User: The target is a bacterial glyoxalase, or possibly one domain of it: MRIGFVRVFVSDFKKSIEFYTRTLGMELDYTDGCYWAQFKSGDDVSLAIESCEPARMEEGSKLVGRFVGVTLLVEDISKTYTQLCDKQVEFTGPPEKQSWGGTLAHFKDPSGNVLTIMESKS

The starting design is a 92-residue minibinder: GSVSLFSVRKRLPDGSVFLRFVVVAENEEAEEIFREANAEAGLPDGEEEEPEPGLFFFDFEDISDEEAEELKEAFRRLVRRVARRLRARRAR

In silico complex, binder last:
């Protein structure tokens, strides 16, 4: 078995497509209706957004607006942080170095989900 | 309020291309202008779907790489025209 997808549950599908593509710079790979979009990651695990409709998934709405545990690797976190702030992305704080050595910042998507960027210089 | 254009491109087993355009209109004004501009443009017929208001899919199957590039440029031109019309309305 292998990890295929990381699913991020969203409340506004249309606004979320724009955020993950135009704002974050991800490339759209596949869409199905107004409830599923997945983004290219080469040969790696794909990130997907899934719209929670109460009529289709009774428990799905409880998964929106959470800390989702997705970490996006970036080469220059200070530059990325500034660029995303200029696009009015909400961060919970500036990039901070952690005790274990990594530098992280956390941001919110349009549905209130919290994702992470981490510096990873090549 | 704007209109955004994205695309999904897949190579089919027979070597031809599947191409989906995804158009997102931020609000009802953008949606309305897009519908008007799209009708005026007379673009090639594809399979059209609107899964929710202001989200449009335009699917083209069994096309060549050259046809795919022509369609991409045509849709880019359409969306730029919509953006221009939206700016003109806001300047009033």
């Amino acid at each position: 078995m292998r990890i295929g997808f990381v699913r991020v549950f969203v409340s506004d599908f249309k606004k979320s497509i724009e955020f993950y593509t135009r704002t974050l710079g991800m490339e759209l790979d596949y869409t199905d209706g107004c409830y599923w979009a997945q983004f290219k990651s080469g040969d790696d695990v794909s990130l997907a957004i899934e719209s929670c409709e109460p009529a289709r998934m009774e428990e799905g709405s409880k998964l929106v607006g959470r800390f989702v545990g997705v970490t996006l690797l970036v080469e220059d976190i200070s530059k990325t942080y500034t660029q995303l702030c200029d696009k009015q992305v909400e961060f919970t704080g500036p990039p901070e170095k952690q005790s274990w050595g990594g530098t992280l910042a956390h941001f919110k998507d349009p549905s209130g989900n919290v994702l992470t960027i981490m510096e990873s210089k090549s | 309020g704007s209109v955004s254009l994205f695309s999904v491109r897949k190579r089919l087993p027979d070597g031809s291309v599947f191409l989906r355009f995804v158009v997102v209109a931020e609000n009802e004004e953008a949606e309305e202008i897009f519908r008007e501009a799209n009708a005026e443009a007379g673009l090639p017929d594809g399979e059209e779907e609107e899964p929710e208001p202001g989200l449009f899919f335009f699917d083209f199957e069994d096309i060549s790489d050259e046809e795919a590039e022509e369609l991409k440029e045509a849709f880019r031109r359409l969306v730029r025209r919509v953006a221009r019309r939206l700016r003109a309305r806001r300047a009033r």

Where do they meet?

Expert: The binder's sheet and a loop cover the target's helix around Phe13 to Arg22, its strand from Leu28 to Asp32, and the loop residues Gly33 and Cys34. All structures and outcomes here are computed, with no experiment to confirm them.

User: What happens with glycine in place of the binder's Ser4 and tyrosine in place of Phe6?

Expert: The modelled interface improves, and both swaps stay. Glycine gives up serine's hydrogen bonds to the target's Glu18 and Arg22. Tyrosine keeps the ring against Ile17, Glu18 and Thr21 and adds a hydrogen bond to Glu18, which may suit this partly polar helix face.

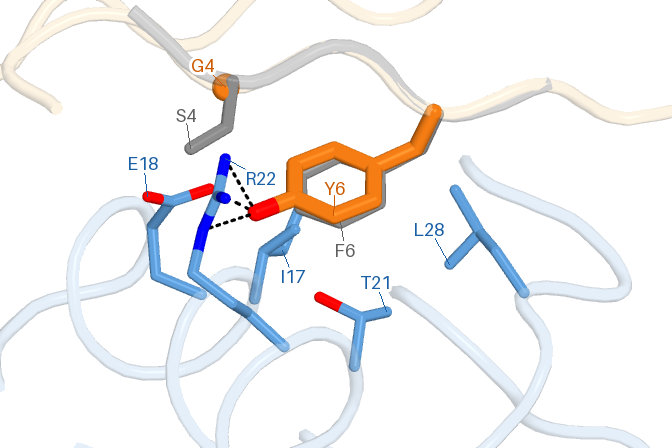
Tyr6 and Gly4 by the target's Ile17, Glu18, Thr21 and Arg22, with old side chains gray, new ones orange and target residues blue. Dashes in these pictures mark polar contacts in a single prediction; the text follows the consensus of the predictions, so the two can differ.

User: Next, aspartate in place of Val22 and lysine in place of Glu52?

Expert: The modelled interface deteriorates sharply, leaving no reliable pose. Val22 normally rests on the target's Leu28, and Glu52 on Lys14 and Cys34. Burying a charge or putting lysine beside lysine could each be responsible.

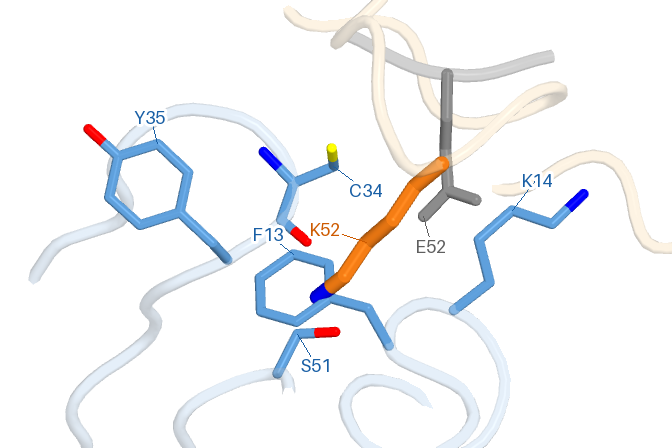
Lys52, overlaid on the earlier pose, near the target's Lys14 and Cys34.

User: And asparagine in place of both Gly4 and Lys10, with glutamine in place of Pro51?

Expert: Here the modelled interface deteriorates. Asn4 and Gln51 form hydrogen bonds to the target's Glu18 and Tyr35. These apparently fail to offset losing Lys10's salt bridge and backbone hydrogen bond with Asp29, and proline's fit against Gly33 and Cys34.

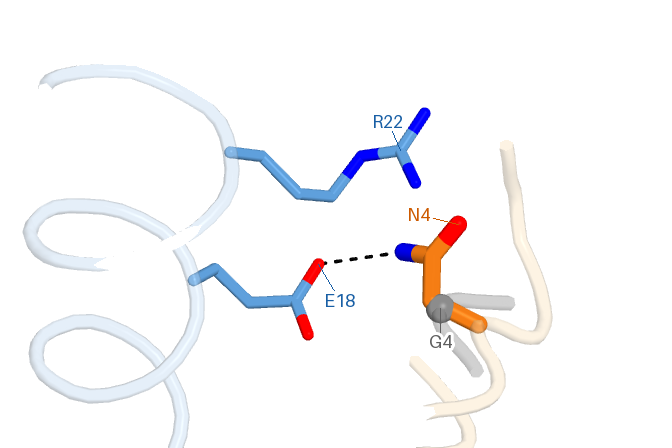
Asn4 beside the target's Glu18 and Arg22.

User: What about tyrosine in place of Phe57?

Expert: This improves the modelled interface and joins the best design so far. The ring still lies on the target's Thr31 and Gly33, while the new hydroxyl allows hydrogen bonds to Thr31 and the Gly33 backbone. Adding polar bonds without sacrificing packing probably explains the gain.

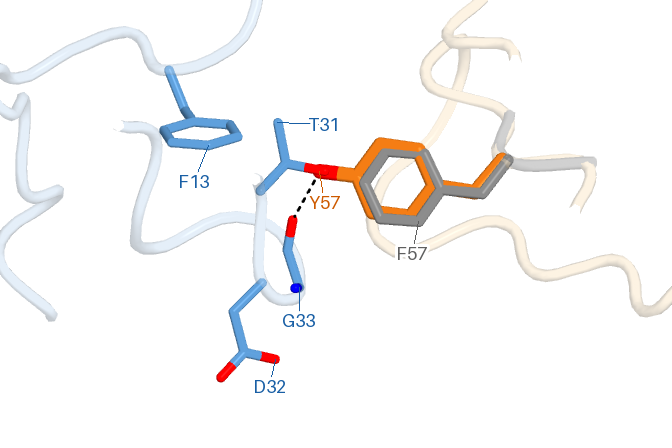
Tyr57 with the target's Thr31 and Gly33.

User: Serine in place of Lys10, valine in place of Leu55 and tryptophan in place of Tyr57?

Expert: The modelled interface deteriorates badly, and the binder's placement becomes uncertain. Serine cannot form a salt bridge with the target's Asp29, valine has less reach toward Phe13 and Cys34, and tryptophan lacks tyrosine's hydroxyl. Any could contribute.

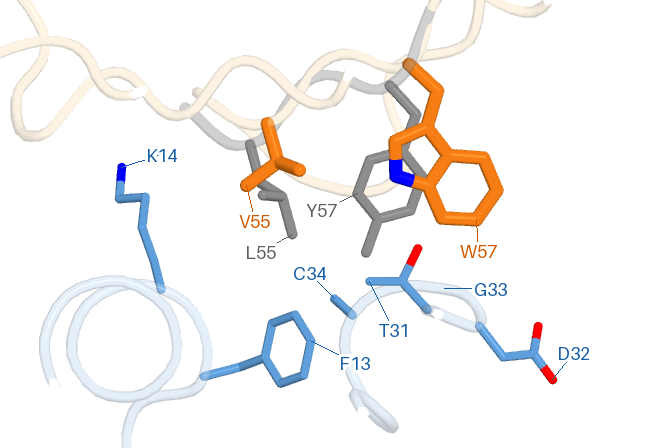
Trp57 and Val55 near the target's Phe13, Thr31, Gly33 and Cys34.

User: Suppose serine returns in place of Gly4, with glutamate in place of Ala39 and arginine in place of Ala83?

Expert: The modelled interface is essentially unchanged, so none is kept. Serine regains its hydrogen bonds to the target's Glu18 and Arg22, suggesting those bonds matter little. The other swaps sit on binder helices without lasting target contact.

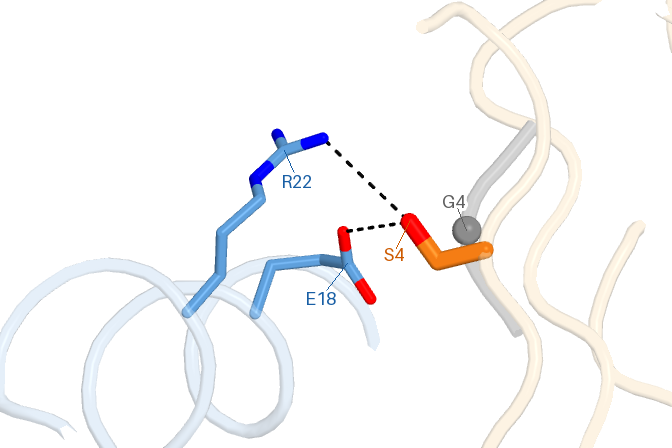
Ser4 beside the target's Glu18 and Arg22.

User: What does proline in place of Leu55 do?

Expert: It makes the modelled interface deteriorate severely, with no dependable pose. Leucine covers the target's Phe13 and Cys34 from a binder strand. Proline is shorter and lacks a backbone NH, so it may disrupt both the contact and the strand.

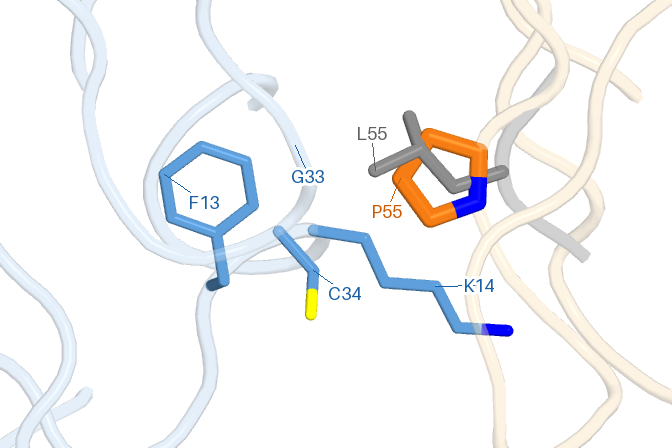
Pro55, overlaid on the earlier pose, near the target's Phe13 and Cys34.

User: Now isoleucine in place of Val22, tryptophan in place of Pro51 and valine in place of Tyr57?

Expert: The modelled interface deteriorates so far that no trustworthy arrangement emerges. Valine cannot supply Tyr57's ring or hydrogen bonds at the target's Thr31 and Gly33. The larger residues might also crowd Leu28 and Cys34, but the effects cannot be separated.

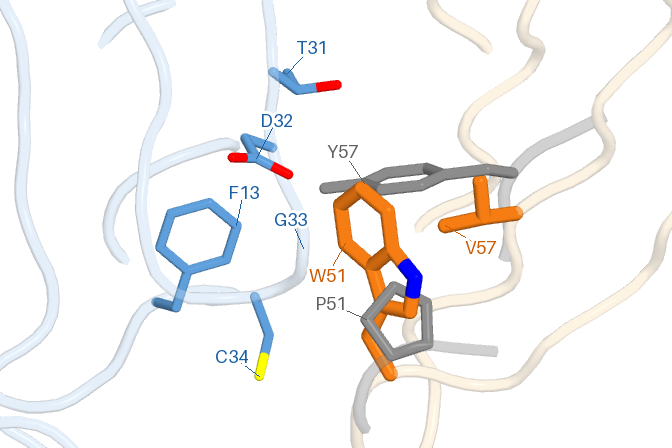
Trp51 and Val57 near the target's Thr31, Gly33 and Cys34.

User: And just threonine in place of Val22?

Expert: The modelled interface deteriorates steeply. Threonine has valine's shape, with a hydroxyl replacing a methyl, yet it only grazes the target's Leu28 and Thr31. The binder's Val8 also loses Tyr30, and Lys10 its bond to the Asp29 backbone. This spot seems to need a nonpolar side chain.

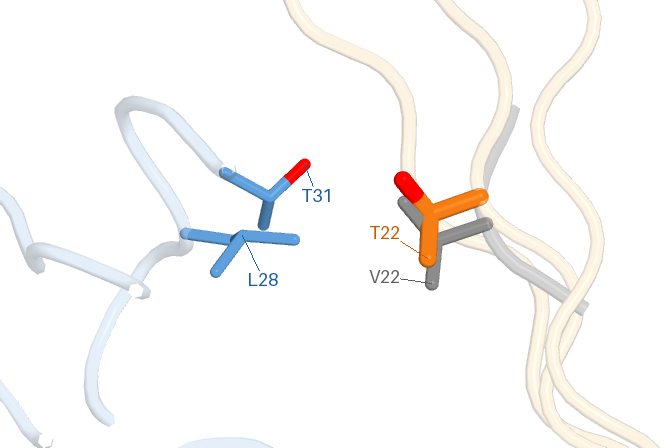
Thr22 near the target's Leu28 and Thr31.

User: How about lysine in place of Arg9, glycine in place of Asp62 and arginine in place of Glu70?

Expert: The modelled interface holds about level, and the swaps are dropped. None of these positions touches the target consistently, before or after.

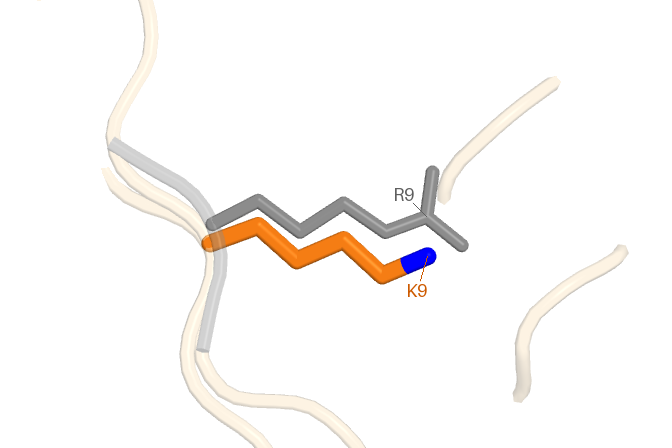
Lys9, with no target residue close enough to draw.

User: Tyrosine in place of both Pro51 and Pro53, with leucine in place of Tyr57?

Expert: The modelled interface deteriorates heavily, with no credible pose. Pro51 normally lies against the target's Gly33 and Cys34, and Pro53's backbone bonds to Lys14. Replacing them may loosen the binder's loop, while leucine forfeits Tyr57's hydrogen bonds.

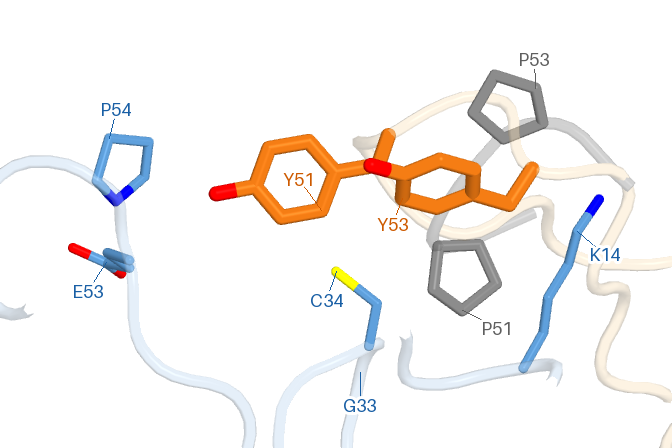
Tyr51 and Tyr53, overlaid on the earlier pose, near the target's Lys14, Gly33 and Cys34.

User: What follows from leucine in place of Val8, glutamine in place of Glu31 and tyrosine in place of Gly54?

Expert: The modelled interface deteriorates greatly, and the pose is unresolved. Leucine may fit poorly where valine meets the target's Leu28 to Tyr30. Glutamine cannot keep Glu31's salt bridge to the target's Lys14, and tyrosine could strain the loop where glycine skims that lysine.

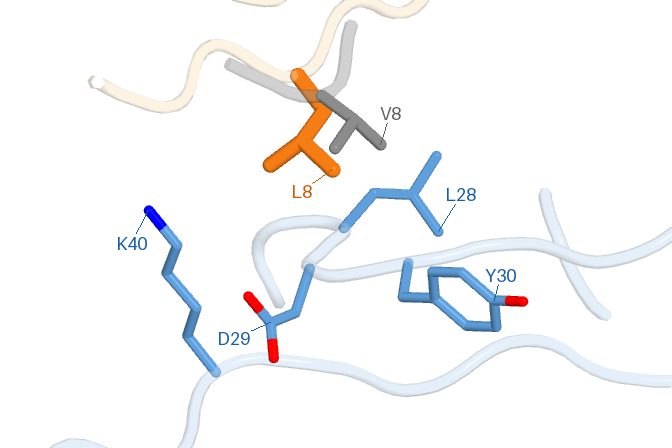
Leu8, overlaid on the earlier pose, near the target's Leu28, Asp29 and Tyr30.

User: And glutamine in place of Gly1, isoleucine in place of Val8 and methionine in place of Glu52?

Expert: Together they improve the modelled interface and are carried forward. The contacts change little and don't explain why: Ile8 still meets the target's Leu28 to Tyr30, Met52 meets Lys14 and Cys34, and Gln1 stays clear. Extra nonpolar surface may help, with isoleucine keeping valine's strand-friendly branching.

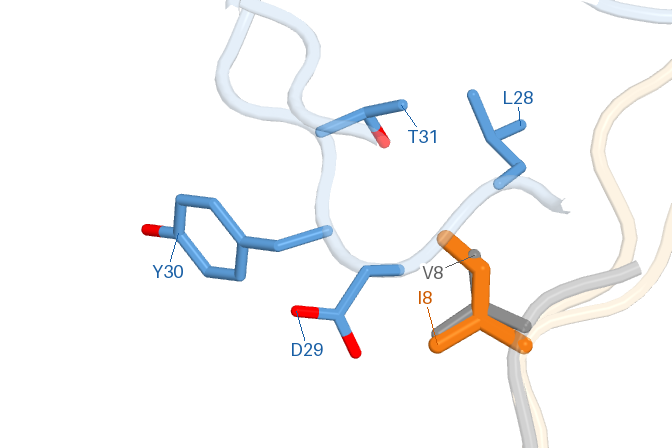
Ile8 against the target's Leu28, Asp29 and Tyr30.

User: Aspartate in place of Gly4, tryptophan in place of Tyr6 and isoleucine in place of Val24?

Expert: The modelled interface improves, so all three enter the best design so far. Asp4 forms a salt bridge with the target's Arg22, despite the like-charged Glu18 nearby. Trp6 spreads across Ile17, Glu18, Thr21, Arg22 and Leu28, trading tyrosine's hydrogen bonds to Glu18 and Arg22 for one to Thr21. Ile24 keeps Lys14 and exchanges Glu18 for Ile17.

The binder's backbone also gains a bond from Leu5 to Arg22 and loses one from Ala25 to Lys14. Broader coverage of the helix plausibly helps, though no swap can be credited alone.

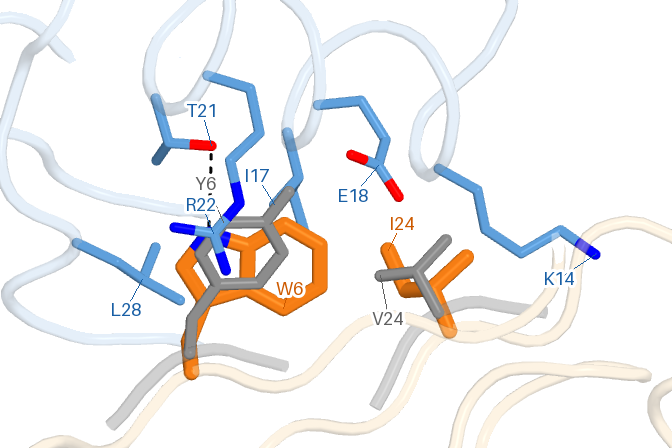
Trp6 and Ile24 with the target's Lys14, Ile17, Thr21, Arg22 and Leu28.

User: What about proline in place of Ser2?

Expert: The modelled interface barely shifts, and serine stays. Neither residue at this end of the binder makes sustained target contact.

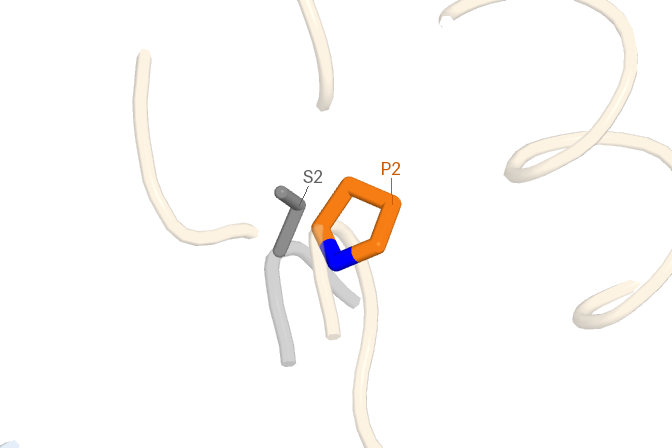
Pro2, with no target residue close enough to draw.

User: And threonine in place of Trp6?

Expert: The modelled interface deteriorates drastically. Threonine only brushes the target's Thr21 and Leu28, losing the ring's broad contact and its hydrogen bond. The binder's Ala25 regains its bond to Lys14, but that apparently cannot replace a large side chain here.

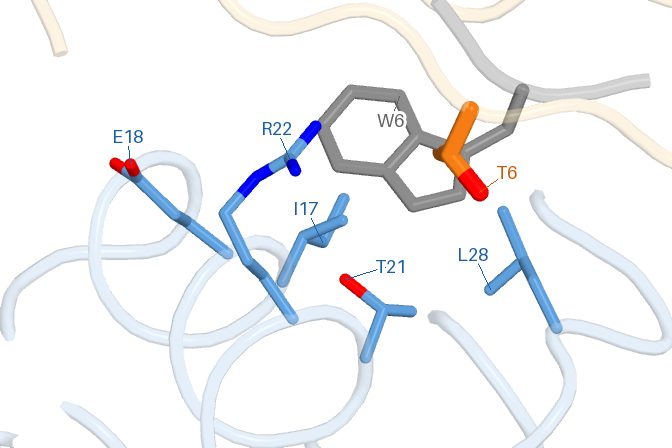
Thr6 near the target's Ile17, Glu18, Thr21, Arg22 and Leu28.

User: Which design comes out best overall?

Expert: The one from the step introducing Asp4, Trp6 and Ile24, which also carries Gln1, Ile8, Met52 and Tyr57. Its modelled interface is confidently placed and greatly improved over the start: QSVDLWSIRKRLPDGSVFLRFVVIAENEEAEEIFREANAEAGLPDGEEEEPMPGLFYFDFEDISDEEAEELKEAFRRLVRRVARRLRARRAR

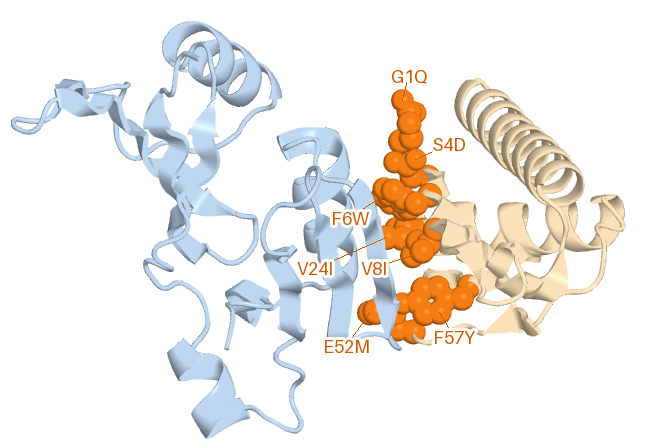
The final complex, target pale blue and binder pale orange, with side chains changed from the start as orange spheres.

User: So what does this target want from a binder?

Expert: The predictions favor a large aromatic at binder position 6 over the target's helix, nonpolar Val22 against Leu28, and Tyr57 packing and hydrogen bonding at Thr31 and Gly33. They also favor keeping Leu55 against Phe13 and Cys34.

With less certainty, since these changed only in groups, they favor isoleucine at 8 and 24, methionine at 52, aspartate at 4 facing Arg22, Lys10 facing Asp29, and the loop prolines at 51 and 53. They weigh against a small residue at 6, a polar one at 22, proline at 55 and, more tentatively, replacing Tyr57. Swaps away from the interface appear to offer little.